The target is large ribosomal subunit protein mL53, from Taphrinales.

Target sequence, possibly a single domain: MLLTKYLSAVSASFSPFARSSKSARLFLTLLVKETARQANPTKITTQLLPLQRFIQGSPPVASGLLKVTYKDGKVMELDCSGKPINSVVEMVNTHSKTLQLKEQTS

Starting nanobody, numbered sequentially along the chain: QVQLVESGGGLVQAGGSLRLSCAASGSISSVALLGWYRQAPGKQRELVAAILVTGETEYADSVKGRFTLSRDNAKNTVYLQMNSLKPEDTAVYYCNVETLSDYWGQGTQVTVSS

Folding the sequences together gives this model.
Amino acid sequence: MLLTKYLSAVSASFSPFARSSKSARLFLTLLVKETARQANPTKITTQLLPLQRFIQGSPPVASGLLKVTYKDGKVMELDCSGKPINSVVEMVNTHSKTLQLKEQTS
Amino acid sequence: QVQLVESGGGLVQAGGSLRLSCAASGSISSVALLGWYRQAPGKQRELVAAILVTGETEYADSVKGRFTLSRDNAKNTVYLQMNSLKPEDTAVYYCNVETLSDYWGQGTQVTVSS
């Protein structure tokens, strides 16, 4: 389950035309659902990337980037390409669980 | 499980209009992408239009300004209004709902005669 209590902002960059960005799109779905259900005010922004990709001589275009800002100011940047959604959720939750433990023991 | 049923396809002359409908058997309010793909004979299936969970819509360049994607969450239905149709728009149009598992309709034929 995605923990939204300790998130202050999430920025997602992806192309809806790219299969490789599916995990980023799925994460957005979870984020929208969970911020509403948990009543947590998380700022969500999206940047839709054009379907420009591997042009000969150009560097590869990233296709599923998340920038997660936590309430303690920590920023995590994730490349979701090729990662299953459960792994992405676990990576985001790791720091949230640290903050949750600190809150419970203070 | 989500089942998708497309309707609204048919034969139309160039310059005409059609409205495609995709009725879902389950809620579409929490899916990653709702959209329409099309596949012409001998070509790869391509995304035509999509609505993201954030409410943003995106269109393929070839259909911008001519096609409008909308949804009715109360009826669990997605619509594609197709105006100024061209023979190049002839294809089987598929409704797609993106979740952990992708769901596809059976497709509806759109044929645009010159």
């Amino acid at each position: 389950m995605l923990l939204t209590k300790y998130l202050s902002a999430v920025s997602a960059s992806f192309s809806p035309f790219a299969r490789s960005s599916k995990s980023a799109r799925l994460f957005l779905t979870l984020l929208v659902k969970e911020t509403a259900r948990q009543a947590n005010p998380t700022k969500i922004t999206t940047q839709l990337l054009p379907l420009q990709r591997f042009i000969q001589g150009s560097p590869p275009v990233a296709s599923g980037l998340l920038k997660v800002t936590y309430k303690d100011g920590k920023v995590m940047e994730l490349d979701c390409s090729g990662k299953p959604i459960n792994s992405v959720v676990e990576m985001v939750n790791t720091h949230s669980k640290t903050l949750q433990l600190k809150e419970q023991t203070s | 499980q989500v089942q998708l049923v497309e309707s609204g396809g048919g034969l139309v002359q160039a310059g005409g209009s059609l409205r495609l409908s995709c009725a879902a058997s389950g809620s579409i309010s929490s899916v990653a992408l709702l959209g329409w793909y099309r596949q012409a004979p001998g070509k790869q299936r391509e995304l035509v239009a999509a609505i993201l969970v954030t409410g943003e819509t995106e269109y393929a360049d070839s259909v911008k300004g001519r096609f409008t994607l909308s949804r009715d969450n109360a009826k669990n239905t997605v619509y594609l209004q197709m105006n100024s149709l061209k023979p190049e728009d002839t294809a089987v149009y598929y409704c797609n709902v993106e979740t952990l598992s992708d769901y596809w309709g059976q497709g509806t034929q759109v044929t645009v005669s010159s």

Every structure and outcome here is computed, a prediction about the interface that nobody has measured at the bench.

## Step 1: V31A

We begin with V31A, in the binder's CDR1. The starting design has no reliable pose, so we cannot say what the valine touches. V31A on the target: probable wash. The alanine just grazes target T29, and the starting design remains the running best.

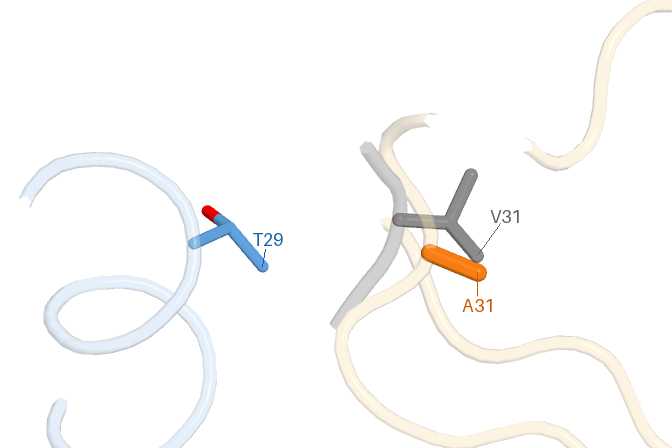
V31A near target T29, with the old side chain gray, the new one orange and target residues blue. In every panel, a dashed line is a polar contact in that particular model; the discussion ignores those that don't recur across predictions.

## Step 2: E98I

E98I replaces a CDR3 acid, whose contacts are likewise unknown, with a hydrophobic side chain. All told, the variant is predicted to bind more weakly. It has no dependable pose either, so contacts offer no explanation, and we keep E98.

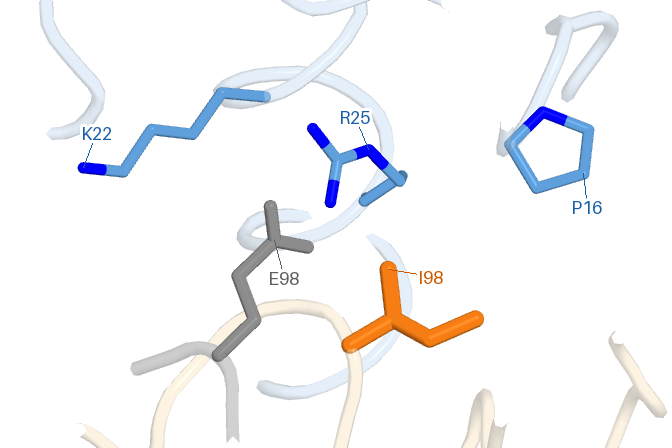
E98I with target P16, K22 and R25.

## Step 3: A32E/L52F

A32E/L52F puts a charge in CDR1 and a ring in CDR2, again with no contacts to start from. In our computational screen, the pair is predicted to weaken binding. The pose stays uncertain, we cannot divide the blame, and both are dropped.

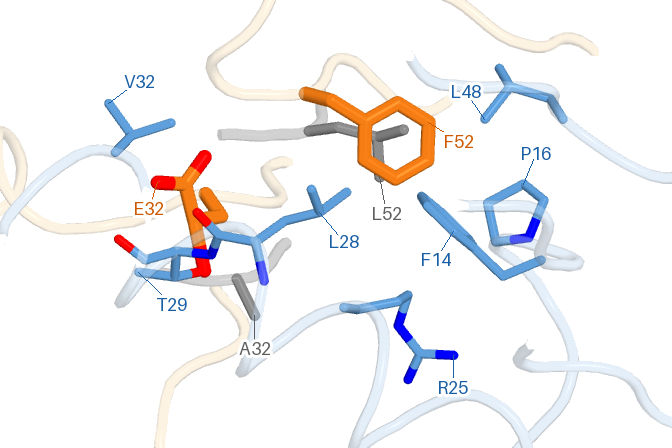
A32E/L52F with target F14, P16, R25, L28, T29, V32 and L48.

## Step 4: L33R

L33R swaps a CDR1 leucine, with no established partners, for arginine. L33R on the target: probable improvement, and a new running best.

Now we have a pose to read. R33 hydrogen-bonds to the backbone of target loop residues P16 and F17, and lies against target R25. Two positive charges so close may look unpromising, but arginines can stack, and the backbone bonds plausibly outweigh the repulsion.

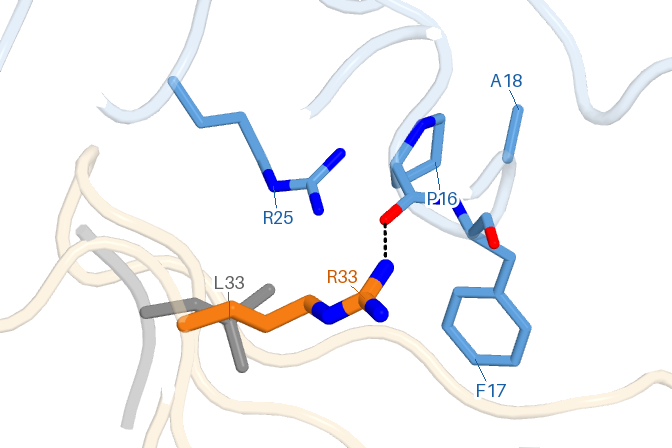
L33R with target P16, F17, A18 and R25.

## Step 5: V31N/Y59I

Next is V31N/Y59I. Binder V31 grazes target T29, and Y59, in CDR2, grazes target F17. All told, this variant is predicted to bind far more weakly. The pose becomes unreliable, which such light contacts do little to explain. We keep neither substitution.

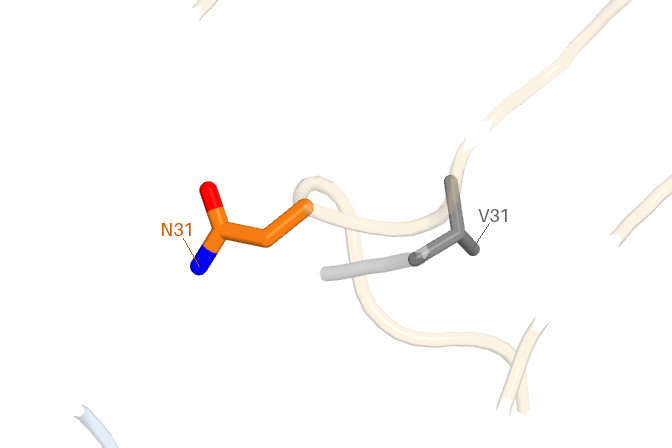
V31N, with the variant overlaid on the earlier design's pose and no target residue near enough to draw.

## Step 6: S30D/E58P

Now consider S30D/E58P. Binder S30 brushes target T29, while E58, in CDR2, rests on target P16, F17 and L48. Our screen predicts that the pair strengthens binding, and it joins L33R in the running best.

D30 and P58 keep the same partners. Nearby, binder L52 takes over from V53 against target F14, and binder E56 gains a hydrogen bond to target T46. Proline may suit that nonpolar patch better than an acid and may stiffen the loop, but we cannot credit either substitution alone.

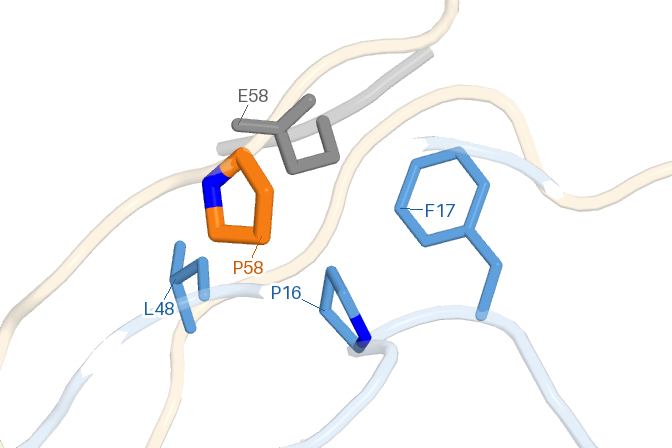
E58P with target P16, F17 and L48.

## Step 7: P58L/Y59M

P58L/Y59M changes the proline on that patch and the tyrosine at the edge of target F17. P58L/Y59M on the target: probable impairment, and a large one. No trustworthy pose survives, so we keep the running best. Both replacements are hydrophobic, which suggests that being greasy is not enough here.

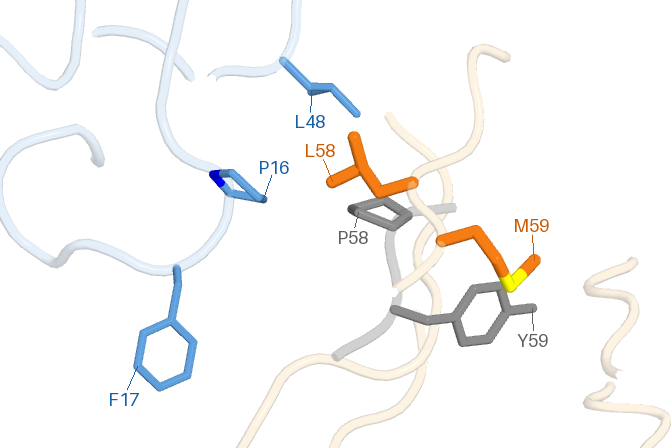
P58L/Y59M with target P16, F17 and L48.

## Step 8: A32I/Y59R

In A32I/Y59R, the alanine being replaced sits against R25 and L26 on a target helix, and the tyrosine skims target F17. All told, the variant is expected to bind much more weakly. Its placement is uncertain, and we discard it. Isoleucine may crowd the helix, though the new arginine could equally be responsible.

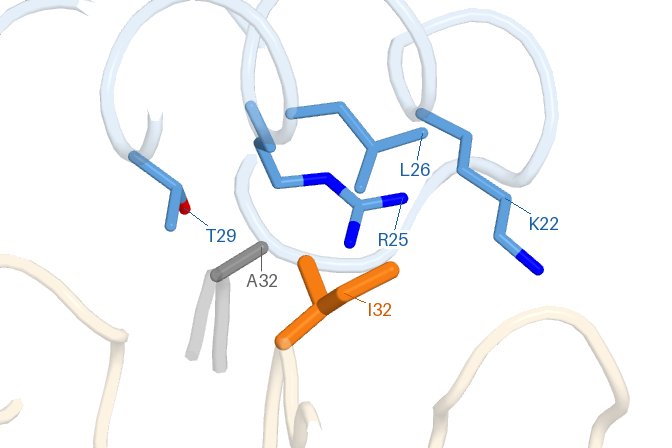
A32I with target K22, R25, L26 and T29.

## Step 9: R33D/E98Y

R33D/E98Y alters both binder residues that meet target R25. R33 lies against it while bonding to the target's P16 backbone; E98 forms a salt bridge with it and touches target K22. Our screen predicts much weaker binding.

The pose dissolves, and both substitutions go. An acid near R25 might seem attractive, but aspartate is short and cannot donate arginine's hydrogen bond, and tyrosine cannot form the salt bridge. Either loss could matter.

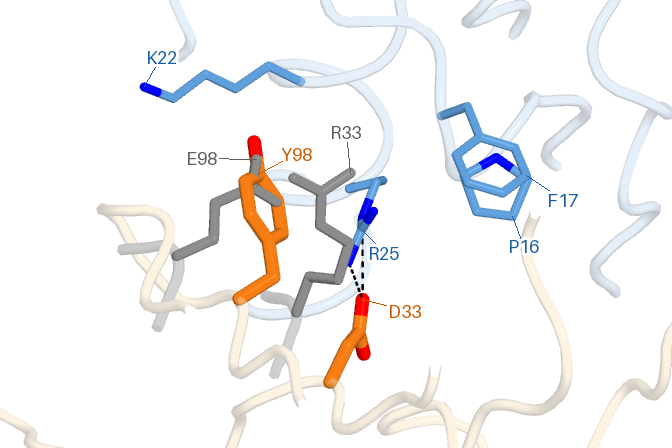
R33D/E98Y with target P16, F17, K22 and R25.

## Step 10: T99Y

T99Y enlarges a CDR3 residue whose backbone hydrogen-bonds to target K22. T99Y on the target: probable impairment, by a wide margin. The model can no longer place the binder with confidence. A backbone bond needs no particular side chain, so perhaps the ring clashes or reshapes the loop. T99 stays.

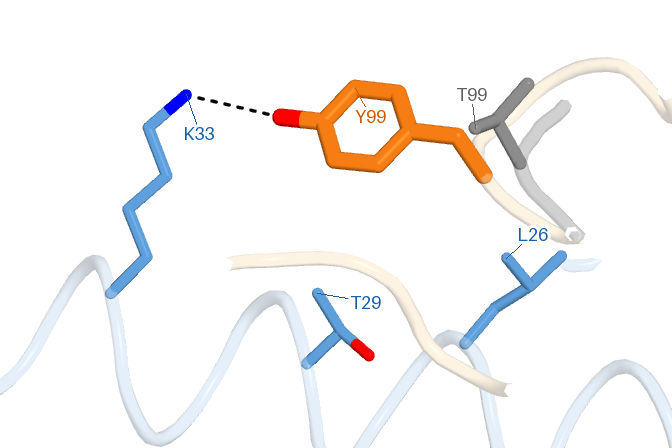
T99Y with target L26, T29 and K33.

## Step 11: L52F/D102E

We turn to L52F/D102E. Binder L52 nestles against target F14 and L48, and D102, in CDR3, forms a salt bridge with target K22. All told, the variant is predicted to bind more weakly.

F52 keeps F14 and trades L48 for target P16 and R25. E102 finds no stable partner, and binder T99 loses its bond to K22. Releasing that lysine is a plausible cause, although the phenylalanine may contribute. Neither is carried forward.

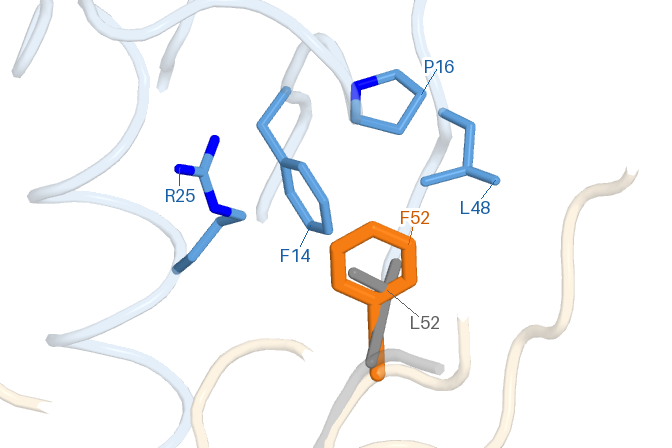
L52F with target F14, P16, R25 and L48.

## Step 12: P58I

P58I changes only the proline lying on target P16, F17 and L48. In our computational screen, it is predicted to weaken binding sharply. We lose the reliable pose and keep P58. Since glutamate once touched the same patch, proline is not the only residue that fits; its compact ring may simply hold CDR2 in a shape that branched side chains disturb.

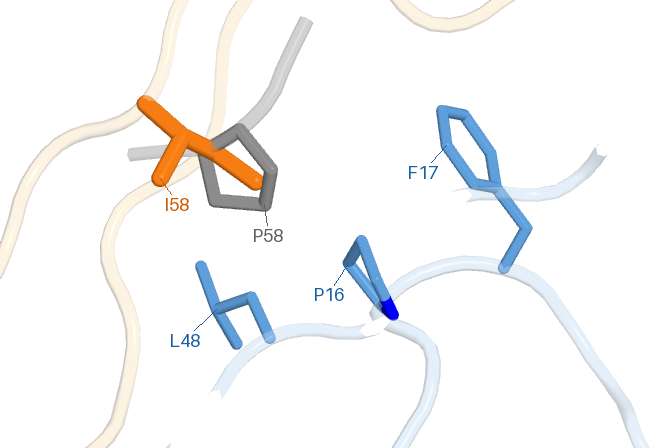
P58I with target P16, F17 and L48.

## Step 13: R33Y

R33Y puts a ring where arginine bonds to the target's P16 backbone and leans on R25. R33Y on the target: probable impairment, and a severe one. There is no settled pose, so R33 stays. Removing the like charges is evidently not enough; arginine's reach and hydrogen-bonding geometry seem to matter more.

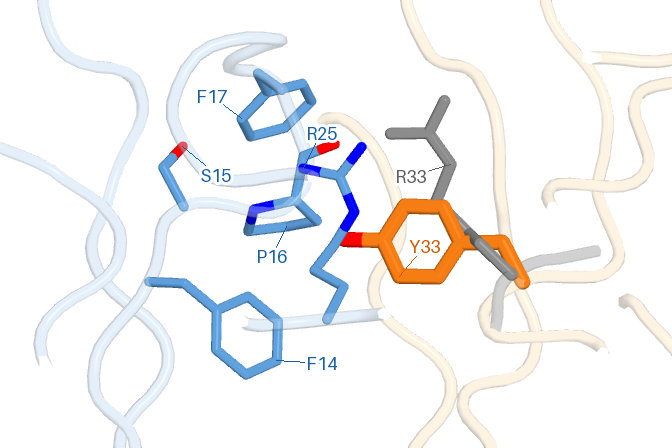
R33Y with target F14, S15, P16, F17 and R25.

## Step 14: L52E

L52E places an acid where the binder's leucine contacts target F14 and L48. All told, the variant is predicted to bind far more strongly, and it becomes the running best.

E52 keeps only F14. Meanwhile, binder V31 settles onto target T29, V32 and K33, binder A32 leaves R25 and L26, and E98 stops touching K22. Glutamate may suit the positive surroundings of target R25, but it shows no salt bridge. The gain may instead come from the reseating of CDR1.

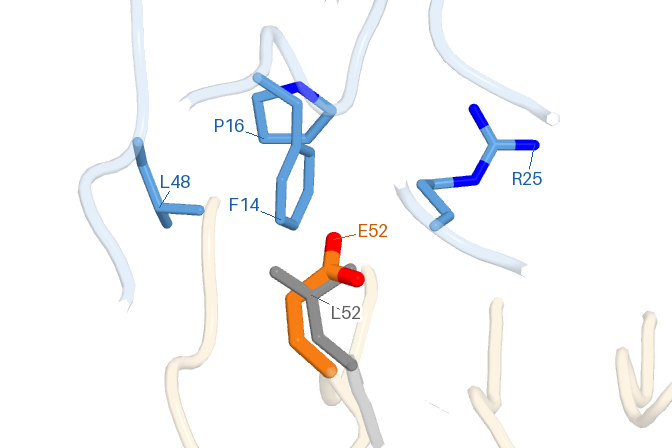
L52E with target F14, P16, R25 and L48.

## Step 15: E52G

E52G removes the side chain resting on target F14. Our screen predicts a steep drop in binding. Glycine makes no lasting contact. Binder V31 gives up its packing for a backbone bond to target T29, while A32 and E98 return to target L26 and K22. This partial reversal suggests that glutamate supports the newer arrangement, and that merely removing leucine's bulk is insufficient. We keep E52.

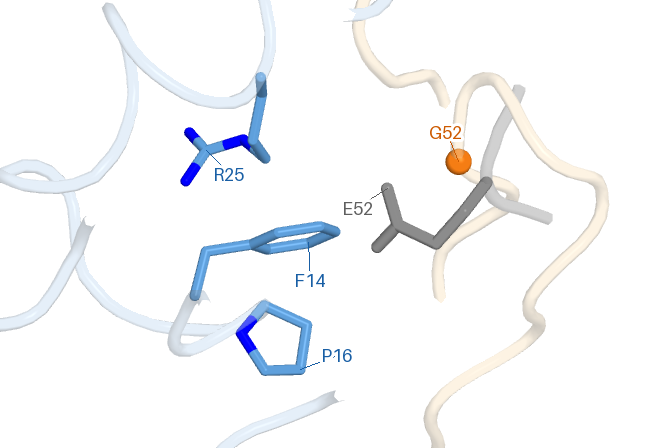
E52G with target F14, P16 and R25.

## Step 16: T99V

T99V exchanges a hydroxyl for a methyl on a residue that now only skims target L26 and T29. T99V on the target: probable impairment, and a large one. Valine brushes target L26 and K33, and the binder's framework L47 loses target P16. These small shifts hardly explain the result. Threonine's hydroxyl may help shape CDR3, and we retain it.

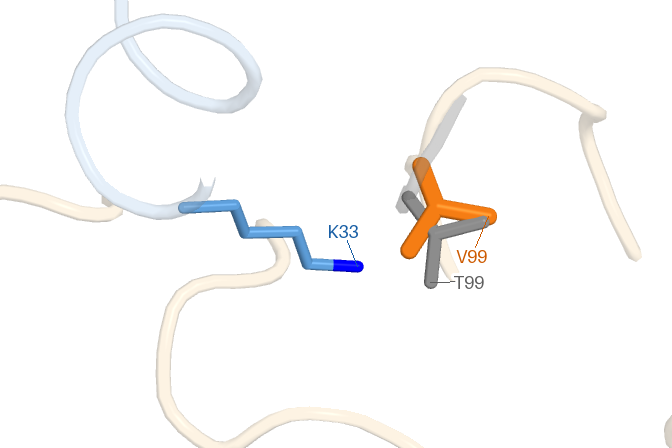
T99V with target K33.

## Step 17: R33Y/Y59H

R33Y/Y59H replaces the arginine at target P16 and R25, along with the tyrosine grazing target F17. All told, the variant is predicted to bind far more weakly. It has no reliable pose and is dropped. R33Y did the same alone, so we learn little about histidine.

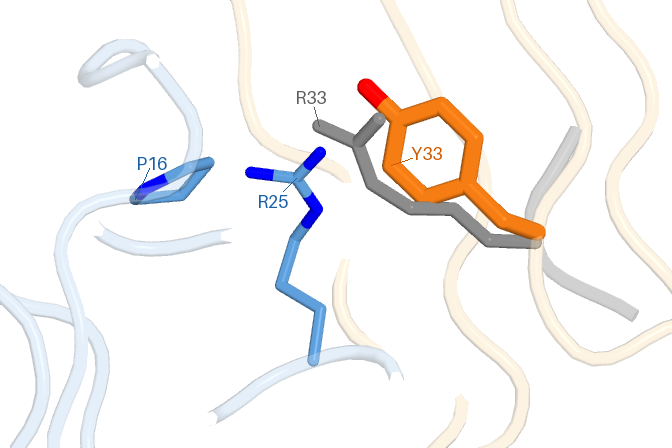
R33Y with target P16 and R25, the variant overlaid on the earlier design's pose.

## What the target wants

The overall best is S30D/L33R/L52E/E58P, with a confidently modelled interface and far stronger predicted binding than the start.

Its sequence: QVQLVESGGGLVQAGGSLRLSCAASGSISDVARLGWYRQAPGKQRELVAAIEVTGETPYADSVKGRFTLSRDNAKNTVYLQMNSLKPEDTAVYYCNVETLSDYWGQGTQVTVSS

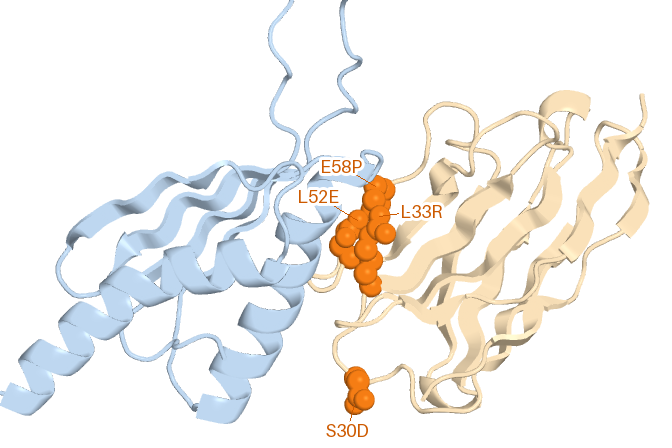
The final complex, with the target pale blue, the binder pale orange and side chains that differ from the start as orange spheres.

The predictions favor arginine at binder position 33, bonding to the target's P16 backbone, and glutamate at 52, against target F14. They favor acids facing the target's basic helix, with E98 paired to R25 and D102 to K22. Over the nonpolar patch of target P16, F17 and L48, they favor proline at 58, although it arrived together with D30.

Other contacts, mostly nonpolar and not varied on their own in this pose, complete the interface. Binder V31 covers target T29, V32 and K33; L47 meets P16 and F17; V53 meets L28 and T29; and L100 meets L30. Binder T54 touches target L28 and hydrogen-bonds to T46, while E56 rests on T46 and L48.

The predictions argue against tyrosine at 33, glycine at 52, isoleucine at 58, and tyrosine or valine in place of T99. Replacing Y59 or lengthening D102 also looks risky, though neither was tested alone. Above all, they favor caution about adding hydrophobic bulk, even where a residue hardly touches the target.